# Reshaping a minibinder against an HK97 gp10 family phage protein

The target was an HK97 gp10 family phage protein from Candidatus Bathyarchaeota, or possibly one domain of it: MDVAINVEAGFAFKLLKKLEGRIQEALKNPKLDREAIRILKQKTPVRTGRLRRSIRVIRKLGFIRQIGMLKYGWYLEKGVKPHMIFPKKAKALHFWTVTGEEVFTKRVKHPGIIPMRWISMGAREVRDRLHYMLKQLVTMGLRRDGLSLV

The starting design was a minibinder of 71 residues: DEDEEYAKLMKKAKKKIKKSFNKLKKLIKEYLKNNDDDDDDDDDDLLIPIADELDELLVPLVEYAFIKFFQ

Computed backbone of the complex, before any changes:
Amino acid sequence: MDVAINVEAGFAFKLLKKLEGRIQEALKNPKLDREAIRILKQKTPVRTGRLRRSIRVIRKLGFIRQIGMLKYGWYLEKGVKPHMIFPKKAKALHFWTVTGEEVFTKRVKHPGIIPMRWISMGAREVRDRLHYMLKQLVTMGLRRDGLSLV
Amino acid sequence: DEDEEYAKLMKKAKKKIKKSFNKLKKLIKEYLKNNDDDDDDDDDDLLIPIADELDELLVPLVEYAFIKFFQ
Repeated sequence: MDVAINVEAGFAFKLLKKLEGRIQEALKNPKLDREAIRILKQKTPVRTGRLRRSIRVIRKLGFIRQIGMLKYGWYLEKGVKPHMIFPKKAKALHFWTVTGEEVFTKRVKHPGIIPMRWISMGAREVRDRLHYMLKQLVTMGLRRDGLSLV
Repeated sequence: DEDEEYAKLMKKAKKKIKKSFNKLKKLIKEYLKNNDDDDDDDDDDLLIPIADELDELLVPLVEYAFIKFFQ
């Protein structure tokens, strides 16, 4: 047995010990969160600055997270079929039109929302970008341990 | 509920990582056995299969890590 074989055995042993930890550390990195949010904000419908600002990580446990936003964003994604709106406890629905007219009615037709699929379009870009970033983060972490994988 | 769904997704991701790590461990152990021979090959020949398995492992982890976004 020569020195080169001993170095290779030590490398393989060290890789076995370090790999899972470095992958988990990379998955926790907030750069992944920020990039996912950045991409989603780019895909957000232009006239909803409030929606764009609401896109955030609302829940994170270890490396698992959930991105949240105003419910309106999901309605734009999936659409809403036309339907009727009725008063729940009041005798009538009460609102003002854009011209300031006061309206009382027992029902109103909601015209629905055509699906925009903006989250689905963003998800493909997020997947590719974050996969690339994760590879870089894991590779960098292993290199700090002296474990270079091409 | 949401906490239970979240925990289930975390378990699935951890299980899939463990399976891929077992494959990696098998590849590394095979490398250790083969290096008892007169072979002059360097570490790069073993590292390519390990790097490929790592890449395959990482692809689904992004999707599992961001719940309700890719589903």

The site combined nonpolar helical surfaces, including target Leu15, Leu19 and Leu134, with a strand around Arg65 and charged neighbors such as Lys135. The binder met it with two helices and a short strand between them. Every structure and binding effect described here was computed, and none was measured.

A script chose the replacements, and each variant was compared with its parent, the best design up to that point.

## The second helix and its surroundings

The variant p.Tyr6Lys/p.Leu54Arg/p.Tyr64Gln/p.Phe69Ile came out far behind the starting design in the prediction. Binder Tyr6 had rested on target Arg59, Leu54 on target Leu19, and Phe69 among target Leu40, Ile119, Ala123 and Val126, while Tyr64 only grazed target Ile64. The variant could not be placed reliably. A charged arginine on a nonpolar surface was a plausible liability, but no single replacement could be blamed.

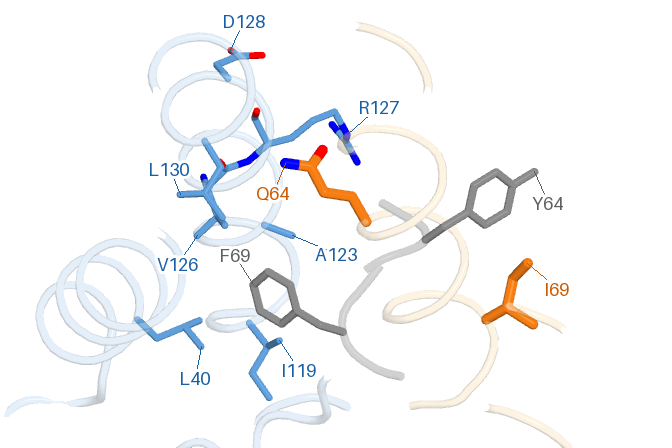
The replacements p.Phe69Ile/p.Tyr64Gln are overlaid on the parent's pose, with old side chains gray, new ones orange, and target residues, including Leu40, Ile119 and Val126, blue. Each close-up shows one of several predicted models, with close polar atoms joined by dashes; some don't hold up in repeat predictions, and the text doesn't count them.

With p.Asp55Leu alone, predicted affinity decreased sharply. Binder Asp55 had formed a hydrogen bond with target His131 and a salt bridge with target Lys135. Leucine is similar in size but can make neither interaction, which probably explained why no dependable binding arrangement emerged.

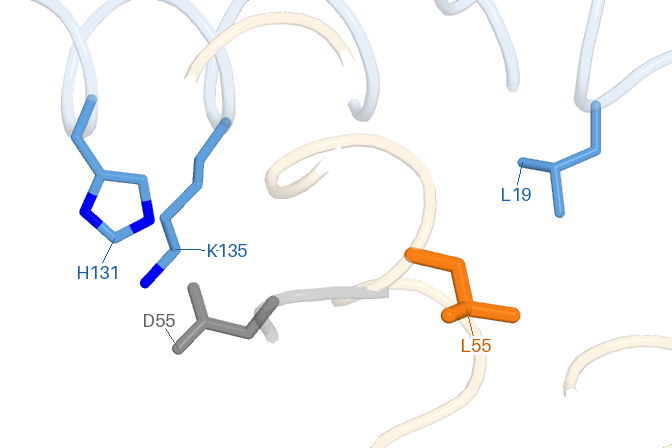
The replacement p.Asp55Leu is overlaid on the parent's pose beside target His131 and Lys135.

The combination p.Phe21Ser/p.Ile28Val/p.Leu58Tyr/p.Ala65Tyr scored far below the parent. Binder Phe21 had covered target Glu20 and Ile23, Ile28 had met target Leu15 and Leu16, and Leu58 had nestled among target Ile23, Leu134, Lys135 and Val138. Binder Ala65 had shared a backbone hydrogen bond with target Arg65. Shrinking two side chains and enlarging two others may have spoiled the fit, though there was no trustworthy structure to show how.

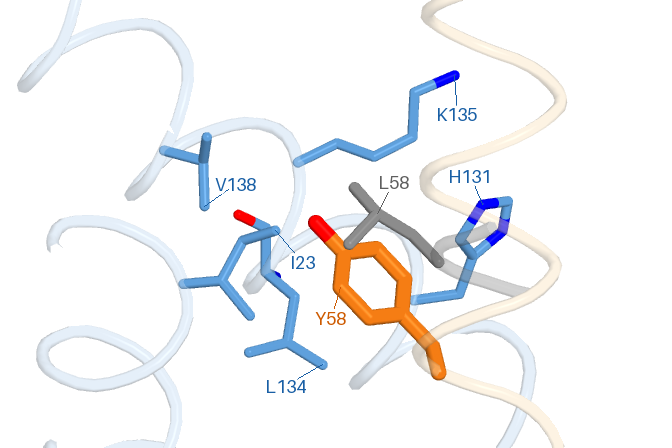
The replacement p.Leu58Tyr is shown among target Ile23, Leu134, Lys135 and Val138.

The replacement p.Lys68Asn was computed to be favorable, and this variant became the parent. Binder Lys68 had leaned on target Gln66, whereas asparagine only brushed target Arg65. Elsewhere, binder Tyr31 gained contact with target Phe11 and Ala12, and binder Val62 with target Leu134, while the salt bridges from binder Glu2 and Asp3 to target Arg59 disappeared. Removing a positive charge near an arginine may have helped, but the local contacts did not explain the gain.

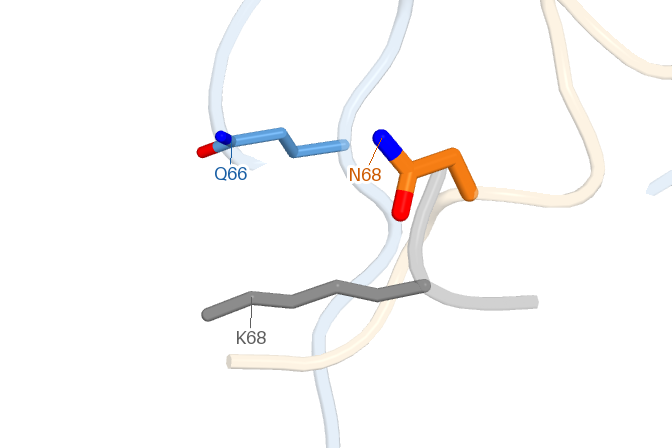
The replacement p.Lys68Asn is shown beside target Gln66.

Predicted affinity decreased greatly for p.Tyr31Leu/p.Leu58Val/p.Phe66Lys/p.Phe69Glu. In the new parent, binder Phe66 had lain among target Leu32, Asp33, Ala36, Arg65 and Leu130, and binder Phe69 against target Ile67. Both rings gave way to charged groups, which are costly to bury, while the side chains facing target Phe11 and Leu134 became smaller. Any of these changes could have left the complex without a credible arrangement.

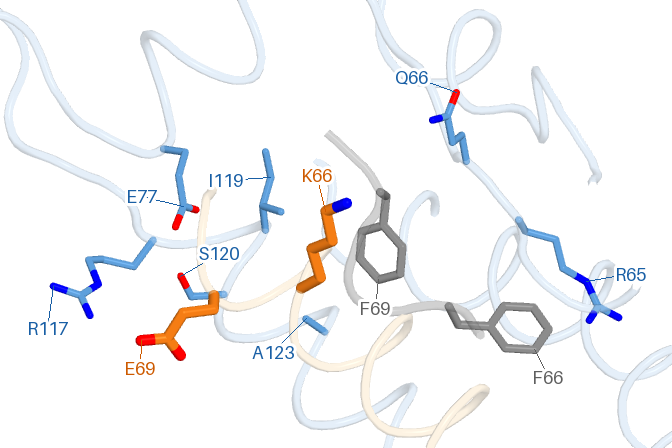
The replacements p.Phe66Lys/p.Phe69Glu are overlaid on the parent's pose near target Arg65, Gln66, Ile119 and Ala123.

The variant p.Leu54Ile/p.Ala65Leu/p.Phe69Tyr/p.Phe70Leu was computed to be strongly unfavorable. Binder Ile54 kept contact with target Leu19 but not Ile23, and binder Leu65 added target Leu27. Binder Tyr69 met target Gln66 instead of Ile67, and binder Leu70 reached target Lys71 and Trp74. The whole binder shifted, losing its Tyr31 packing and the salt bridge from Asp55 to target Lys135. The new contacts apparently did not repay those losses.

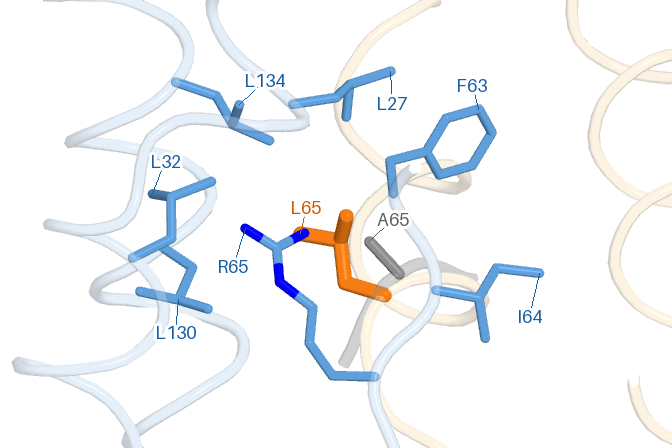
The replacement p.Ala65Leu is shown with target Leu27, Phe63 and Arg65.

## Where the first helix met the target's amino-terminal region

On its own, p.Leu32Tyr scored below the parent. Binder Leu32 had sat against target Ala9 and Ala12, whereas tyrosine contacted target Glu8 and Phe11. Binder Tyr31 and Leu47 both lost their hold on that phenylalanine, suggesting that the larger side chain competed with its neighbors for the same surface.

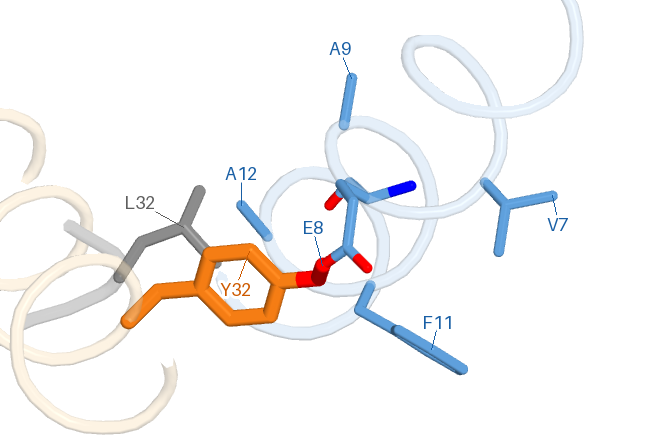
The replacement p.Leu32Tyr is shown near target Glu8, Ala9, Phe11 and Ala12.

One helical turn away, p.Ile28Tyr came out far behind in the prediction. Isoleucine had touched target Ala12, Leu15 and Leu16; tyrosine kept the other two but lost Leu15. Binder Tyr31 and Leu47 again parted from target Phe11. A long ring with a polar tip probably fitted this close helix contact less well than a compact aliphatic group.

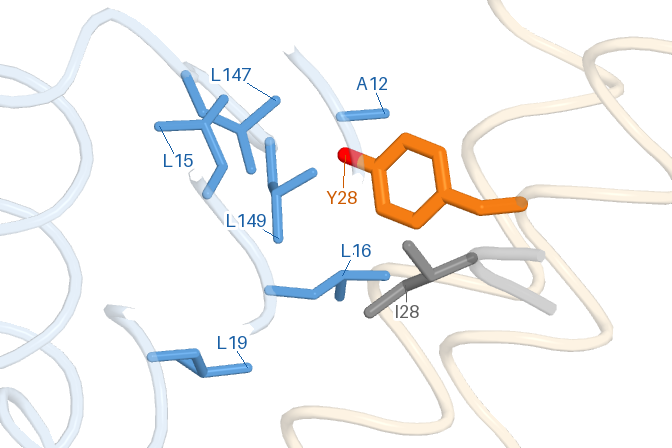
The replacement p.Ile28Tyr is shown against target Ala12, Leu15 and Leu16.

## The nonpolar face and tail of the second helix

For p.Leu54Ser, predicted affinity decreased steeply. Binder Leu54 had bridged target Leu19 and Ile23, and the variant had no convincing placement. Small, polar serine presumably left that nonpolar patch poorly covered.

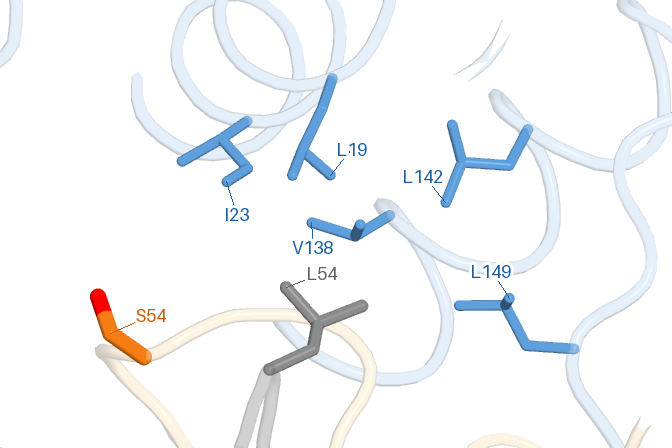
The replacement p.Leu54Ser is overlaid on the parent's pose near target Leu19, Ile23 and Val138.

The replacement p.Phe66His scored far below the parent. Phenylalanine had occupied the recess lined in part by target Leu32, Ala36 and Leu130. Histidine kept a ring, but a smaller and more polar one, and the binder's position became uncertain. The likely cost was taking its ring nitrogens out of water without suitable hydrogen-bond partners.

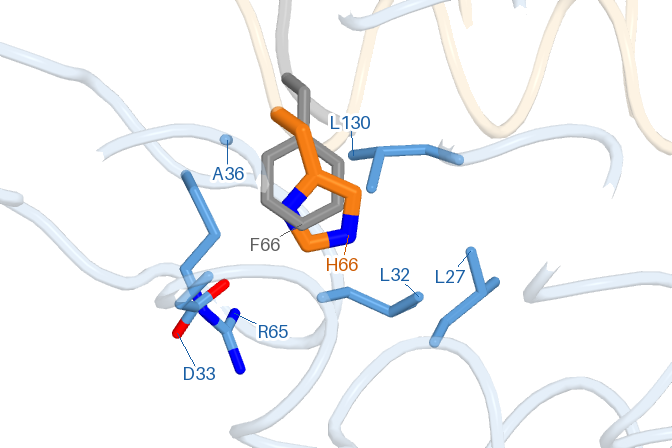
The replacement p.Phe66His is shown among target Leu32, Asp33, Ala36 and Leu130.

Back at position 54, p.Leu54Gln was computed to be highly unfavorable. No reliable structure showed what became of the contacts with target Leu19 and Ile23. Glutamine is much nearer leucine in size than serine is, so the two results together suggested that this position needed nonpolar character, and that bulk alone would not do.

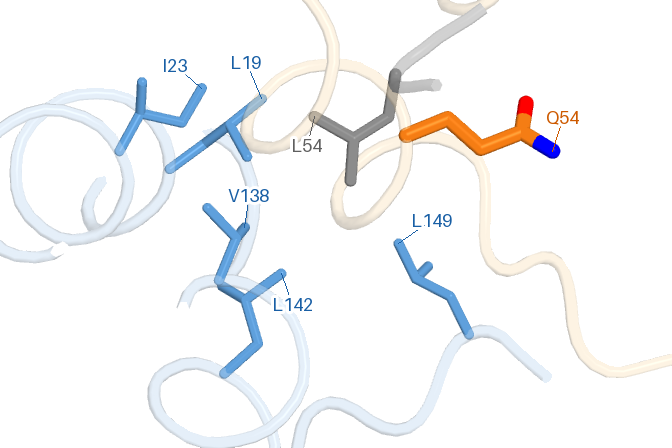
The replacement p.Leu54Gln is overlaid on the parent's pose near target Leu19, Ile23 and Val138.

The variant p.Phe69Trp came out behind in the prediction. Where phenylalanine had touched target Ile67, tryptophan spread along target Ile64, Arg65 and Gln66 and made a hydrogen bond to the Arg65 backbone. Binder Val62 gained target His131, but binder Leu54 lost target Leu19. Accommodating the larger ring may have disturbed more valuable packing.

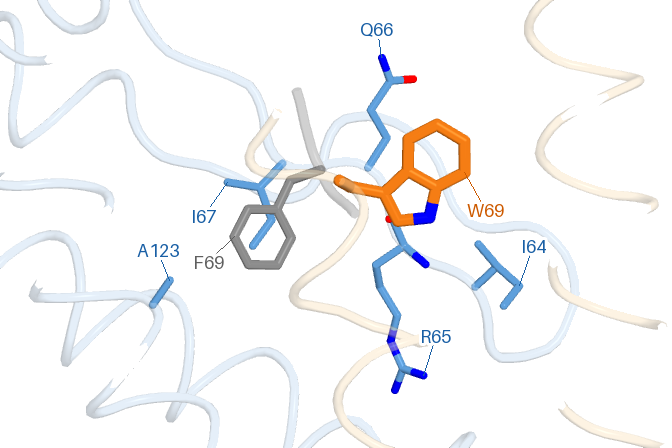
The replacement p.Phe69Trp is shown along target Ile64, Arg65, Gln66 and Ile67.

With p.Phe69Met, predicted affinity increased, and the replacement joined Asn68 in the parent. Methionine traded the contact with target Ile67 for target Leu40 and Val126, part of the pocket that binder Phe69 had occupied in the starting design. Its flexible, nonpolar chain may have entered more easily than a rigid ring in this background. Binder Asp3 also recovered its salt bridge to target Arg59, although binder Tyr64 left target Phe63 and Ile64.

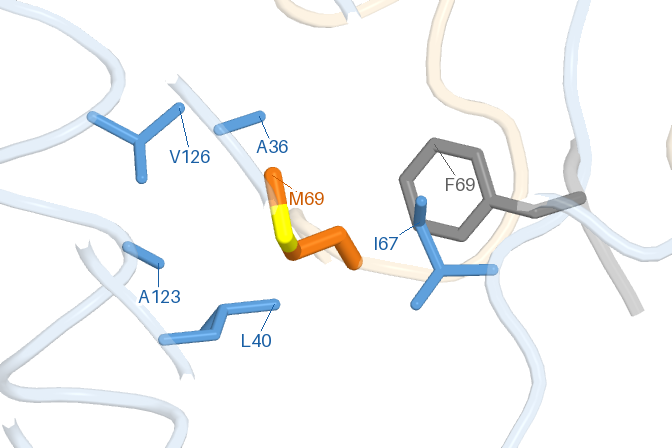
The replacement p.Phe69Met is shown near target Leu40, Ile67 and Val126, with the old binder overlaid on the new pose.

## The short strand and the first helix

The combination p.Ile28Leu/p.Leu47Pro/p.Ile50Glu/p.Ala65Gly scored far below this parent. Binder Ile28 had contacted target Leu15 and Leu16, Leu47 had met target Phe11, Ile50 had skimmed target Leu15, and Ala65 had bonded to the backbone of target Arg65. The variant found no dependable placement. Proline can disrupt a strand and glycine loosens a backbone, but their effects could not be separated from those of the other replacements.

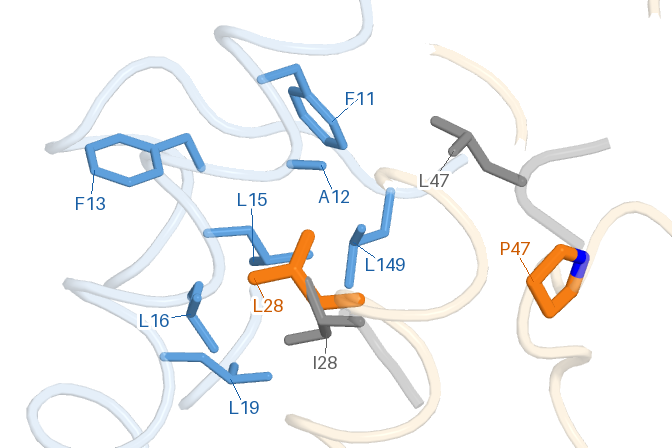
The replacements p.Ile28Leu/p.Leu47Pro are overlaid on the parent's pose near target Phe11, Leu15 and Leu16.

The combination p.Phe21Tyr/p.Leu32Ala/p.Leu47His/p.Phe66Val came out ahead in the prediction, and all four replacements were carried forward. Binder Tyr21 gave up target Ile23 and Gln24 but formed a hydrogen bond with target Glu20. Binder Ala32 met target Phe11 and Ala12, and binder His47 faced target Ser148 instead of Phe11. Binder Val66 lay on target Arg127, outside the recess that phenylalanine had filled.

The binder had shifted, exchanging its contacts with target Arg59 for a salt bridge from its Glu2 to target Lys78, while its Tyr31 settled on target Phe11 and Leu15. The smaller side chains may have allowed this rearrangement, but the gain belonged to the group.

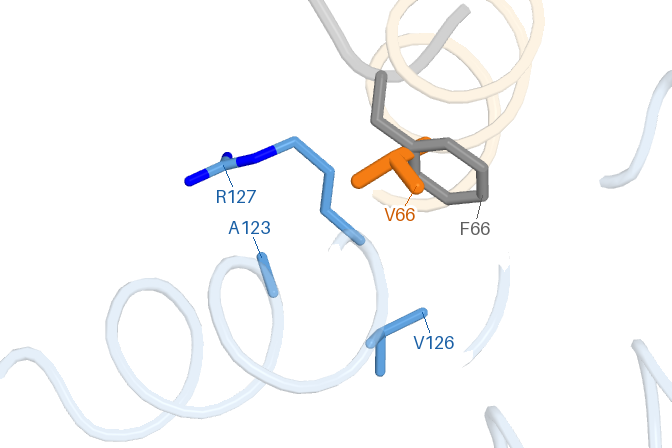
The replacement p.Phe66Val is shown near target Ala123, Val126 and Arg127, with the old binder overlaid on the new pose.

Predicted affinity was essentially unchanged by p.Lys14Leu, and the parent was kept. Neither side chain made lasting contact with the target from this first-helix position, so the added nonpolar surface presumably had nothing to engage.

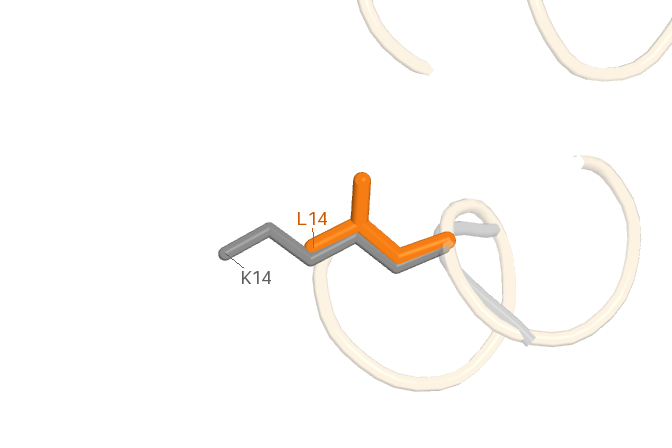
The replacement p.Lys14Leu is shown with no target residue near enough to draw.

The variant p.Lys25Leu/p.His47Tyr/p.Ile48Leu/p.Asn68Gln was computed to be unfavorable. Binder Ile48 had packed against target Leu15 and Leu147 and made backbone hydrogen bonds with target Ser148 and Val150; leucine retained none of this. Binder Tyr47 turned from target Ser148 to Phe11, binder Leu25 loosened the contact with target Leu16, and binder Gln68 stayed on target Ile64. Lost strand pairing was a plausible cause, since beta-branched isoleucine favors strands more than leucine does, but that replacement was not tested alone.

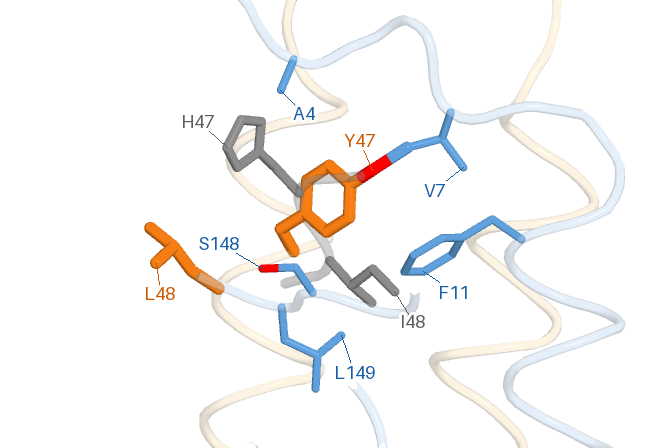
The replacements p.Ile48Leu/p.His47Tyr are shown near target Phe11, Ser148 and Leu149, with the old binder overlaid on the new pose.

The replacement p.Tyr21Pro scored far below the parent. Tyrosine's packing and hydrogen bond with target Glu20 vanished, and proline found no stable partner. Binder Leu24 and Lys25 also lost target Leu19 and Leu16, respectively, while binder Met10 moved onto target Glu20 and Ile23. Proline lacks the backbone hydrogen that a helix needs, so it probably distorted this whole stretch.

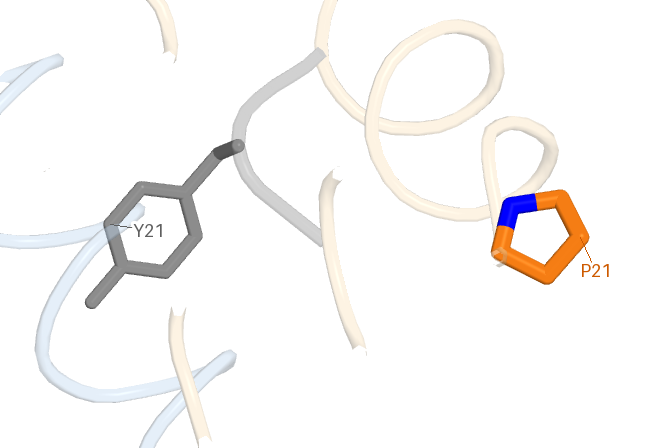
The replacement p.Tyr21Pro is shown with the old binder overlaid on the new pose and no target residue near enough to draw.

## The interface as a whole

The best design carried p.Phe21Tyr/p.Leu32Ala/p.Leu47His/p.Phe66Val/p.Lys68Asn/p.Phe69Met. It came out far ahead of the start in the prediction, with a confidently modelled interface.

Its sequence was: DEDEEYAKLMKKAKKKIKKSYNKLKKLIKEYAKNNDDDDDDDDDDLHIPIADELDELLVPLVEYAVINMFQ

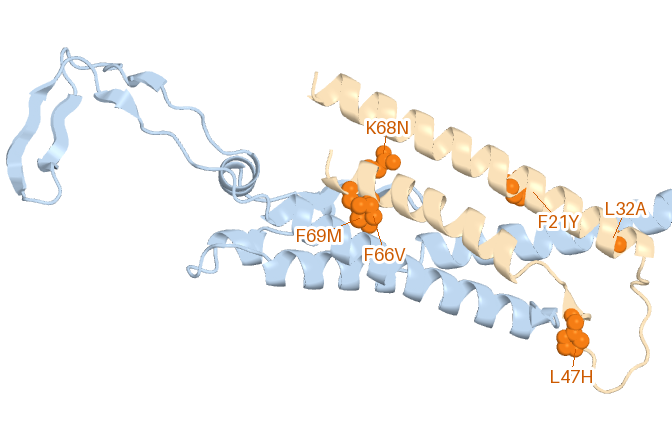
The whole complex is shown with the target pale blue, the binder pale orange, and side chains that differ from the start as orange spheres.

The predictions favored aliphatic side chains at binder positions 24, 28, 54 and 58, covering target Leu15, Leu16, Leu19, Ile23 and Leu134. Around them, they favored matched polar groups: binder Asp55 beside target His131 and Lys135, and binder Tyr21 beside target Glu20. In the best model, binder residues 46 to 51 also paired through the backbone with target Gly146 to Val150, which argued for strand-friendly residues such as Ile48.

At the binder's tail, the predictions preferred asparagine to lysine at 68, and methionine to phenylalanine or tryptophan at 69. Binder Met69 ended up bonded to the backbone of target Arg65 and Ile67, while binder Phe70 filled the pocket of target Leu40, Ile119 and Ala123. Binder Tyr21, Ala32, His47 and Val66 were supported only as a set.

The computed results argued against polar residues at binder position 54, leucine in place of the acid at 55, tyrosine at 28 or 32, histidine at 66, and proline within the first helix.